The target was 2-C-methyl-D-erythritol 2,4-cyclodiphosphate synthase from Spiroplasma.

Target sequence: MQYRVGFSKDTHNLIDGHNIKLGGIEIPSNKSVEAYSDGDILYHSLAEALFGSLGLEDLGQNYNSKNMTEGFDSFIIIFDALNHLNKKNYKISNVDILIELDSPKLGQYKNEIKQKLAKELTISLDQISVKATTTEGNFENIITCYCNLIIYKSEEK

Starting minibinder: MITLEDILSIEGADFIEREIENDEGEPMTEYLAHGKTKDYSVYIIAVYIKGKLKILNIYIRER

Predicted structure:
Amino acid sequence: MQYRVGFSKDTHNLIDGHNIKLGGIEIPSNKSVEAYSDGDILYHSLAEALFGSLGLEDLGQNYNSKNMTEGFDSFIIIFDALNHLNKKNYKISNVDILIELDSPKLGQYKNEIKQKLAKELTISLDQISVKATTTEGNFENIITCYCNLIIYKSEEK
Amino acid sequence: MITLEDILSIEGADFIEREIENDEGEPMTEYLAHGKTKDYSVYIIAVYIKGKLKILNIYIRER
């Protein structure tokens, strides 16, 4: 059975705002992610890891101000990535996500994010982990999302 | 049936057009689109082959 690893790290500034969007879940905050897209750093890092596992180019080639409207829905990138997996007959084995930020606290949202992602990725809940950690006050206006995943070649045709 | 033109007529639609090749090296135009209605987001991948739009995948999600 052939396995491939995908990894990504995505870092953005936090600026004054009203919410942070993670995996399509809106989380109340006095900060928002500074981005050309809708700022969903979780979808961006997940998509980057998926593209990387397939040996494809990073997101900047297709998802920029030349091609997309400001504030575009980041799930389109996940949809693109999943179609690439399907065309090459790969499935997701597991996904491990770590979100680093000092505020807001994500504890009450992590389970909802995990359940939504599992549904969207067509995987079971034991194949995905969504974790959070702080910068210990060292980078109060930065959010980083790390994604590590494994894909494997499906034997179904 | 939802068409690509239906998606593109919706306020806030996003659209990517890119040139690809099939396994035989023939050029094709691939379309990746996101559109939304009041209640739904719709995501489509389609190709344009021989004057005909063929939808390869569609995903519909509540907003």
């Amino acid at each position: 059975m052939q396995y491939r690893v995908g990894f990504s790290k995505d870092t953005h500034n936090l600026i004054d705002g009203h919410n942070i969007k993670l995996g399509g879940i809106e989380i109340p905050s006095n900060k928002s992610v500074e981005a050309y897209s809708d700022g969903d750093i979780l979808y961006h890092s997940l998509a980057e890891a998926l593209f990387g596992s397939l040996g494809l180019e990073d997101l900047g080639q297709n998802y920029n101000s030349k091609n997309m409207t400001e504030g575009f829905d980041s799930f389109i990138i996940i949809f693109d990535a999943l179609n690439h997996l399907n065309k090459k007959n790969y499935k997701i084995s597991n996904v491990d996500i770590l979100i680093e930020l000092d505020s807001p606290k994500l504890g009450q949202y992590k389970n909802e994010i995990k359940q939504k992602l599992a549904k969207e990725l067509t995987i079971s809940l034991d194949q995905i982990s969504v974790k959070a950690t702080t910068t210990e006050g060292n980078f109060e206006n930065i959010i980083t999302c790390y994604c590590n995943l494994i894909i494997y070649k499906s034997e179904e045709k | 049936m939802i068409t690509l033109e239906d998606i593109l007529s919706i306020e806030g639609a996003d659209f990517i057009e890119r040139e690809i090749e099939n396994d035989e090296g023939e050029p094709m135009t691939e379309y990746l689109a996101h559109g939304k209605t009041k209640d739904y987001s719709v995501y489509i991948i389609a190709v344009y082959i021989k004057g005909k739009l063929k939808i390869l995948n569609i995903y519909i999600r509540e907003r």

All structures and binding outcomes described here were computed, not measured.

The first mutant carried I16L, on the binder's first strand, and was predicted to bind about as well as the starting design. The isoleucine had rested against target loop residues Y63 and M68. Leucine kept Y63 and traded M68 for N62 and N67, while binder D14 gained a contact with target F72. The loop seemed to accept either shape of aliphatic side chain, and the starting design remained the baseline.

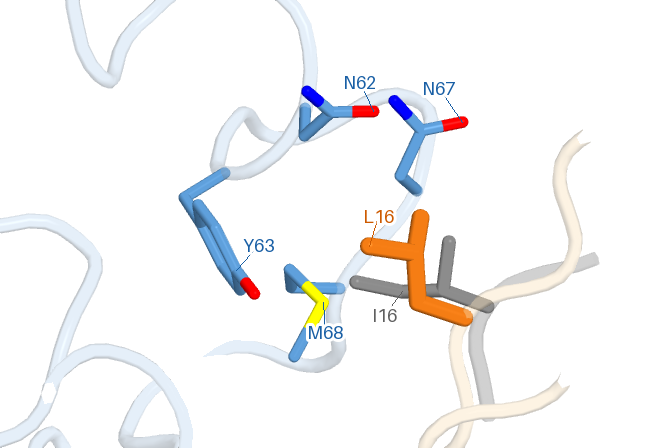
Binder swap I16L near target N62, Y63, N67 and M68, with the old side chain in gray, the new one in orange and target residues in blue. Dashes in these pictures mark polar contacts in a single prediction; the discussion ignores those that don't recur across predictions.

L32N, on the second strand, left predicted affinity essentially unchanged. Leucine had lain against I76, F79 and D80 on a target helix. Asparagine lost F79 but formed hydrogen bonds to target Y63 and the backbone of I76, so polar contacts may have made up for the lost hydrophobic surface. The swap was not kept.

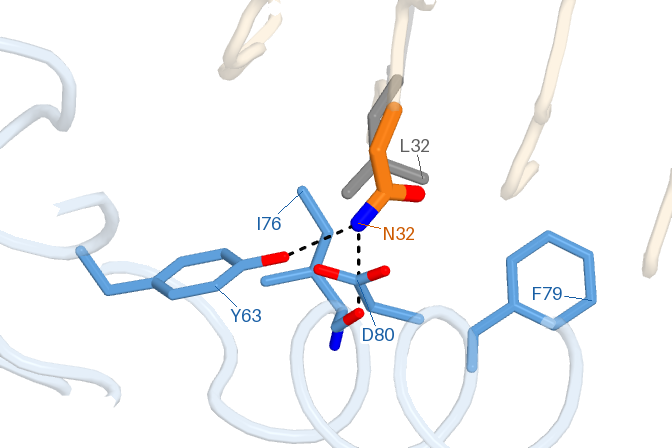
Binder swap L32N beside target Y63, I76, F79 and D80.

With Y43H on its third strand, the binder came out behind in the prediction. Its tyrosine had hydrogen-bonded to target D73 and packed against the hydrophobic patch formed by F75, I76 and F79. The mutant could not be placed reliably on the target, but a smaller, more polar ring plausibly covered that patch less well. The baseline kept its tyrosine.

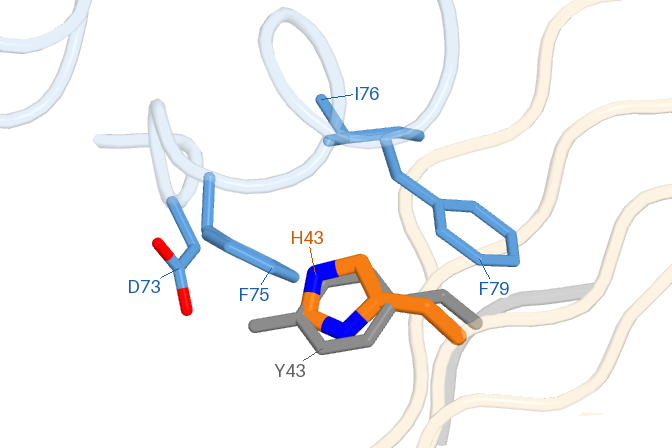
Binder swap Y43H with target D73, F75, I76 and F79.

A mutant combining A13G, E30N and L32F was predicted to bind far worse and was dropped. In the baseline, binder A13 had no lasting target contact, E30 formed a salt bridge with target K87, and L32 lay against the target helix. The model settled on no dependable arrangement for the mutant. A strand loosened by glycine, a lost charge pair or crowding by the new ring could each have contributed.

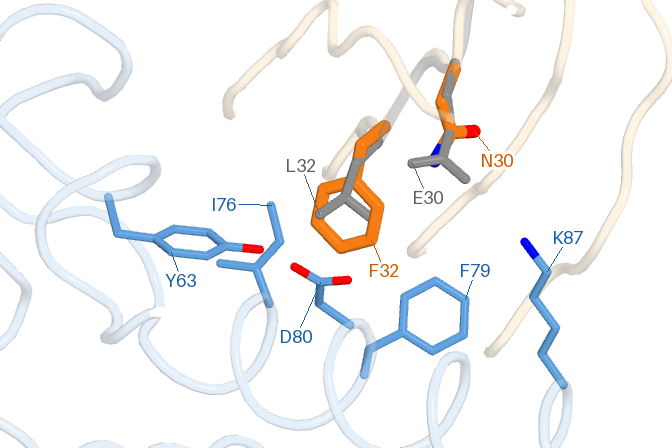
Binder swaps L32F and E30N with target Y63, I76, F79, D80 and K87.

On the fourth strand, R61S made no real difference to predicted binding. The arginine had formed salt bridges with target D73 and E120, hydrogen-bonded to the target's own Y43 and touched F75, whereas serine made no persistent contact. Those interactions were apparently worth little overall, perhaps because arginine also sat near the positive charge of target K116. The baseline was unchanged.

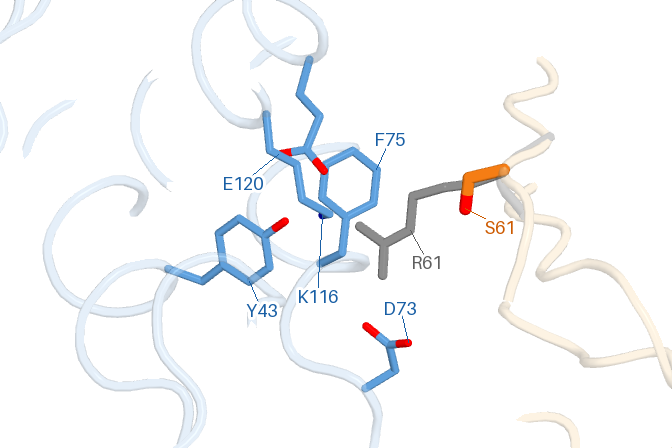
Binder swap R61S among target Y43, D73, F75, K116 and E120.

I45F, on the third strand, was predicted to boost binding. Isoleucine had touched target F79 and N83, and phenylalanine kept both while reaching K87, a turn further along the helix. Nearby, binder R18 gained contacts with target L59, N62 and H84, while binder L32 lost target I76 and F79. The broad ring probably covered the helix face better, though the surrounding rearrangement may also have helped. This mutant became the baseline.

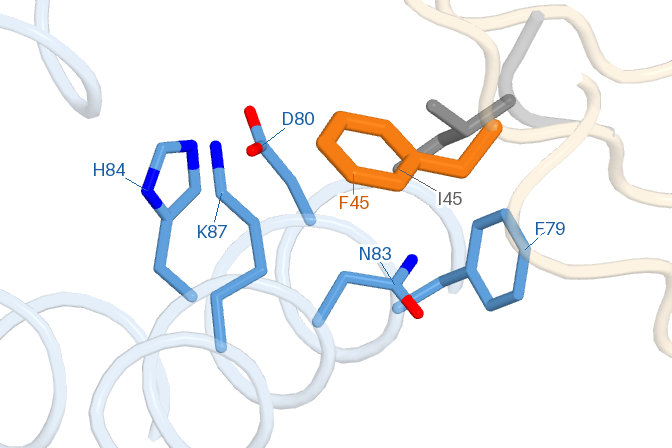
Binder swap I45F against target F79, D80, N83, H84 and K87.

Predicted affinity was far lower with R61Y, which was not carried forward. In the new baseline, the arginine touched target F75 and paired with E120, but the tyrosine mutant gave no trustworthy bound structure. Since serine had earlier removed the charge without a penalty, the likelier problem was fitting a bulky, rigid ring at this site.

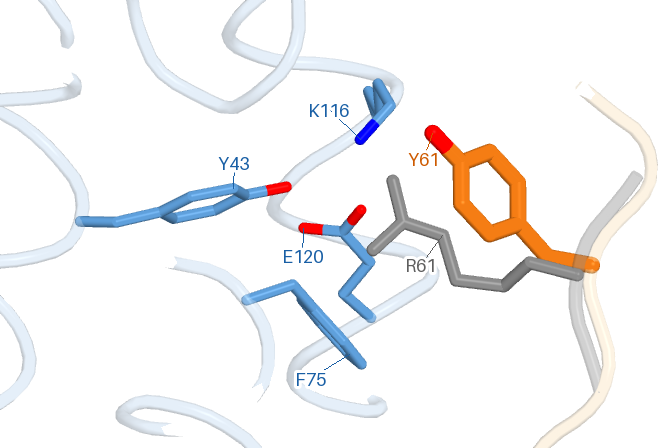
Binder swap R61Y with target Y43, F75, K116 and E120.

Together, L32W, F45D and N57L made a much poorer predicted binder, and the baseline stood. Binder L32 had touched target D80, F45 had spanned target F79, N83 and K87, and N57 had touched F79 and hydrogen-bonded to N83. The mutant's placement was too uncertain to read new contacts. Putting a carboxylate beside target F79 could have been costly, but so could the bulk of tryptophan or the loss of the asparagine's hydrogen bond.

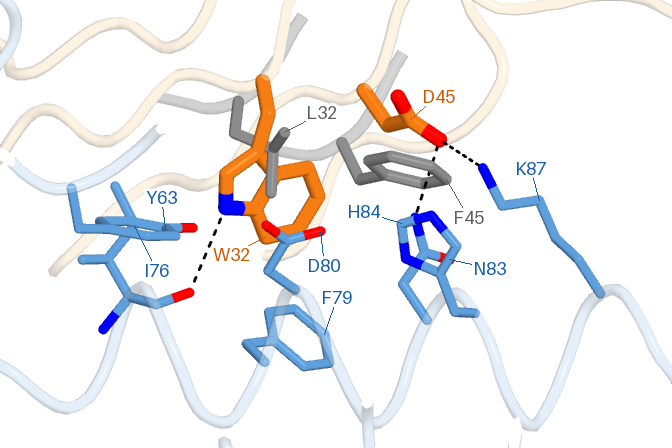
Binder swaps L32W and F45D with target Y63, I76, F79, D80, N83, H84 and K87.

The I16E mutant fell far behind in the prediction and was set aside. Isoleucine had nestled against target N62, Y63, N67 and M68, and no reliable complex emerged with glutamate. Given that leucine had been tolerated earlier, this loop appeared to need a nonpolar partner more than a particular shape.

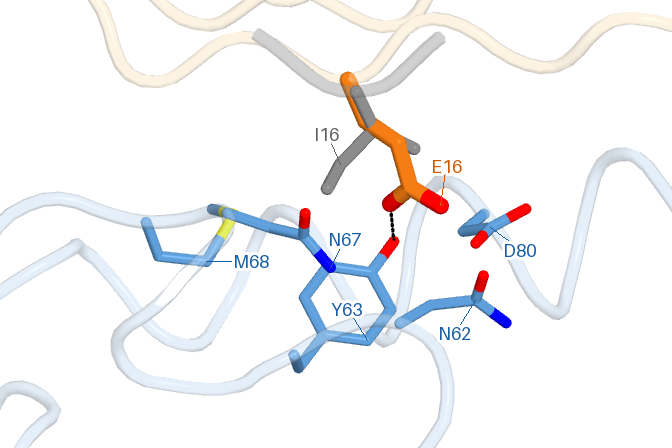
Binder swap I16E near target N62, Y63, N67, M68 and D80.

Y43F in the binder raised predicted affinity. Removing the hydroxyl cost the hydrogen bond to target D73, but the ring stayed on target F75, I76 and F79. Binder H34 also lost its contact with target I76, and binder R61 its salt bridge to E120. Taken with the histidine result, this suggested that the patch favored a hydrophobic ring, and that the hydrogen bond had not repaid the cost of stripping water from the hydroxyl. The swap joined I45F in the baseline.

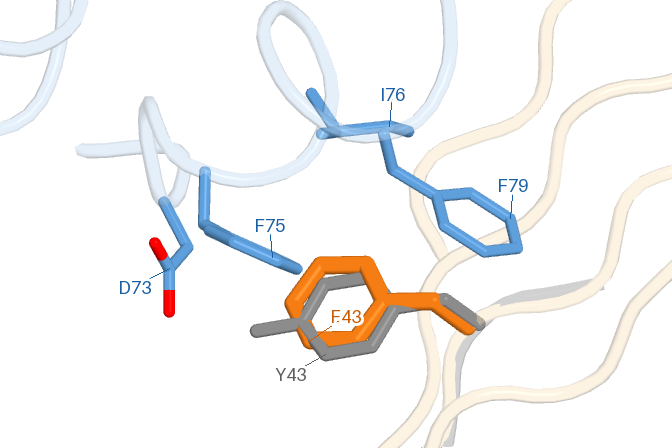
Binder swap Y43F against target D73, F75, I76 and F79.

Y59V, on the fourth strand, came out level with the baseline in the prediction and was not adopted. Tyrosine had touched target F75 and F79, while valine reached only F79, and binder R61 switched its salt bridge from target D73 to E120. A large ring seemed dispensable here, possibly because binder F43 already covered the same target phenylalanines.

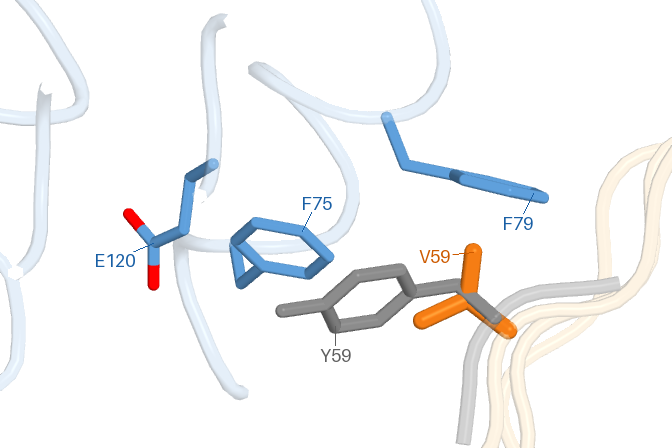
Binder swap Y59V with target F75, F79 and E120.

The combination of D23Y, F43L and F45Y was predicted to diminish binding. D23Y, in a binder loop, removed a salt bridge to target K88 and made no steady contact in return. Binder L43 still met target F75, I76 and F79, and Y45 kept the phenylalanine's partners while adding a hydrogen bond to target K87. The lost charge pair, the smaller side chain at 43 or the hydroxyl at 45 might have been responsible, and none of the swaps was kept.

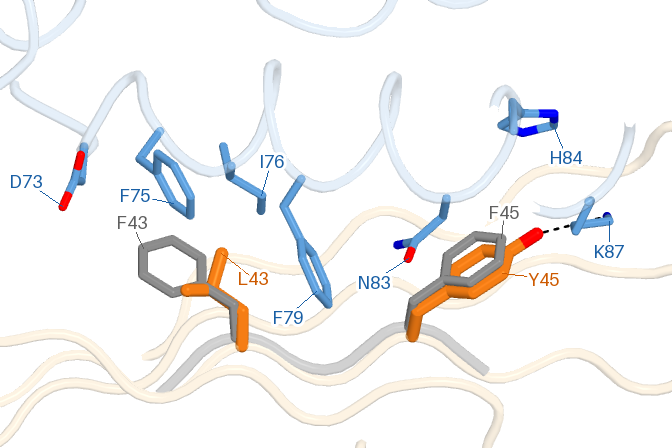
Binder swaps F45Y and F43L with target D73, F75, I76, F79, N83, H84 and K87.

A mutant bearing L32F, F45V and Y59F had far lower predicted affinity and was discarded. The original side chains had lined the target helix from F75 to K87, and their replacements yielded no convincing bound arrangement. Valine probably gave up the reach that phenylalanine had added at 45, and a ring at 32 may have crowded the interface, but the effects could not be separated.

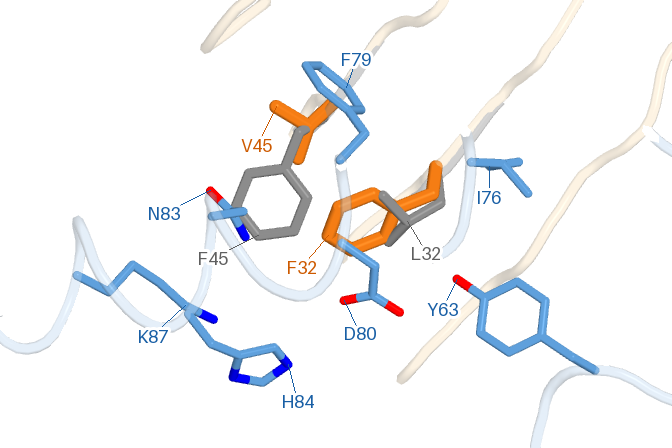
Binder swaps L32F and F45V with target Y63, I76, F79, D80, N83, H84 and K87.

With G12L, M28E and Y59V, the design came out ahead in the prediction. Binder position 12 had no stable target contact before or after. On the second strand, M28 had only grazed target K87, whereas glutamate formed a salt bridge with it. Binder V59 touched target F75 and F79 as tyrosine had, and binder R61 exchanged target D73 for E120 and Y43. Because Y59V alone had been neutral, the gain presumably required at least one of the other swaps. The new salt bridge was the most visible candidate, although an effect of L12 on the binder's fold remained possible. All three swaps entered the baseline.

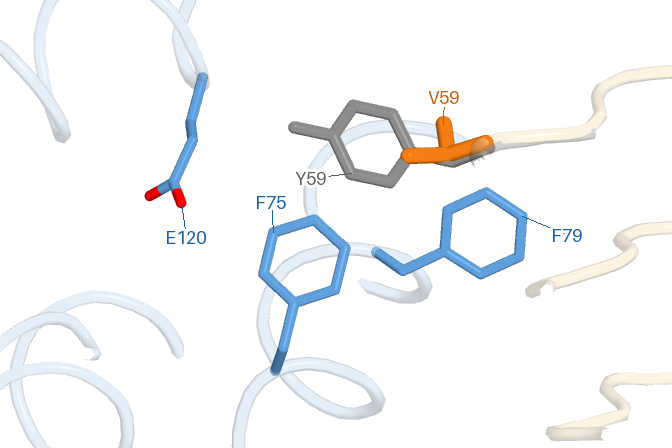
Binder swap Y59V beside target F75, F79 and E120.

L32F, F45A and R61A, made together, gave a far poorer predicted binder and were not retained. Binder F32 reached target F79, N83 and H84 in addition to D80, but A45 held only F79, and A61 had no lasting partner. Binder N57 also lost its hydrogen bond to target N83. As a small residue at 61 had been tolerated before, suspicion fell mainly on positions 32 and 45: a ring at the former apparently could not replace one at the latter.

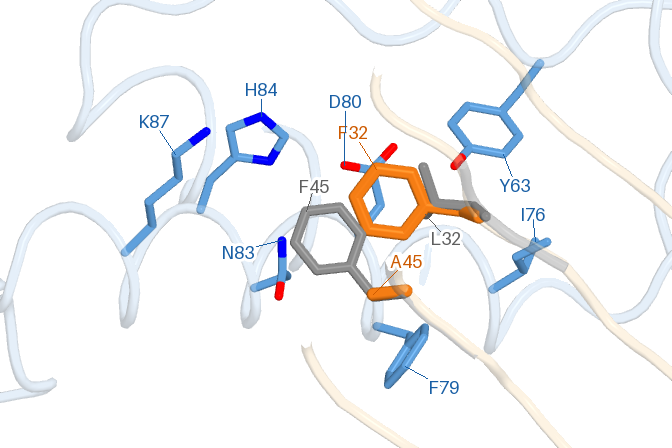
Binder swaps L32F and F45A with target Y63, I76, F79, D80, N83, H84 and K87.

The H34F mutant, altered on the second strand, was predicted to bind worse, so histidine stayed. Both side chains lay against target D73, and the contacts did not explain the difference. A polar ring may simply have been a better neighbor for the carboxylate.

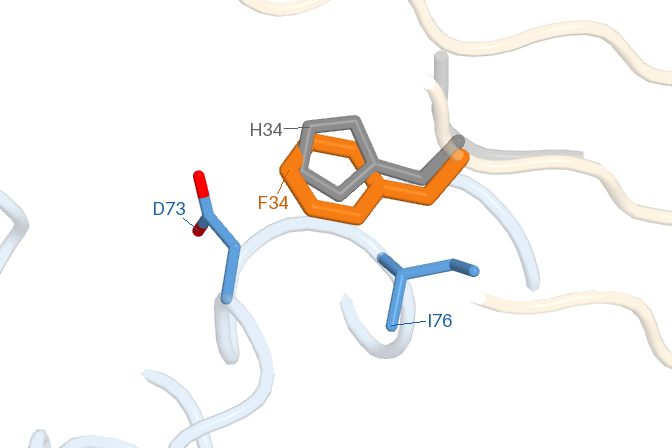
Binder swap H34F next to target D73 and I76.

Predicted affinity held steady with R61Q. Glutamine stayed against target F75, gave up the bonds to target Y43 and E120, and removed the positive charge near K116. As with serine, losses and relief may have cancelled, and the baseline kept its arginine.

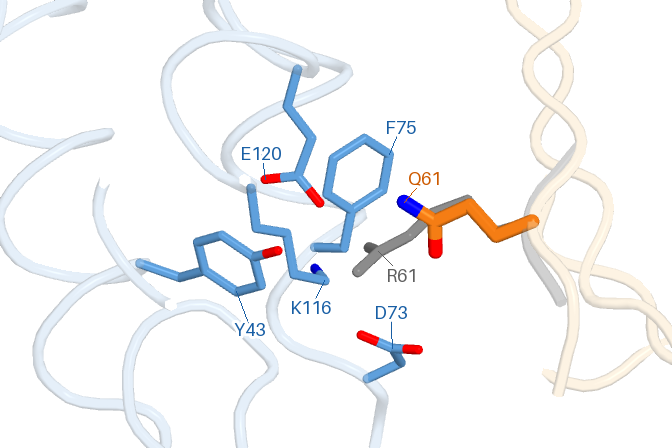
Binder swap R61Q among target Y43, D73, F75, K116 and E120.

The best design overall carried G12L, M28E, Y43F, I45F and Y59V. It was predicted to bind far better than the starting design, and its interface was modelled with confidence.

Final minibinder: MITLEDILSIELADFIEREIENDEGEPETEYLAHGKTKDYSVFIFAVYIKGKLKILNIVIRER

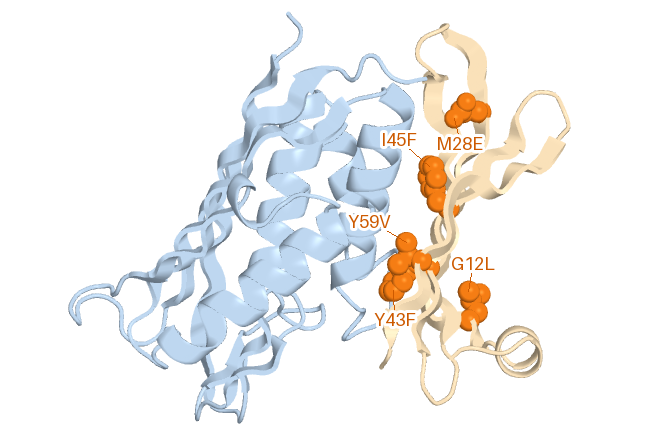
The whole final complex, with the target in pale blue, the binder in pale orange and the side chains that differ from the start as orange spheres.

Above all, the predictions favored hydrophobic rings on the target helix running from F75 to K87. Phenylalanine at binder position 43 covered target F75, I76 and F79, and phenylalanine at 45 continued over F79, N83 and K87. These were the only swaps that improved predicted binding on their own. The target loop around Y63 and M68 favored an aliphatic residue, isoleucine or leucine, at binder position 16.

Around this core, the best model placed acidic binder residues at 23, 28 and 30 opposite target K88 and K87. It also paired binder R18 with target D80, D14 with T69 and N57 with N83, though none of these positions was tested alone. Histidine was preferred to phenylalanine at 34, beside target D73. There was more freedom at 32 (leucine or asparagine), 59 (tyrosine or valine) and 61 (arginine, serine or glutamine).

The predictions argued against glutamate at binder position 16, histidine at 43 and tyrosine at 61. Every mutant with an aromatic residue at 32, or a small or charged one at 45, also fell far behind, although always with other swaps present. The favored binder kept nonpolar rings over the patch around target F79, modest bulk at position 32, and polar or charged groups along the rim.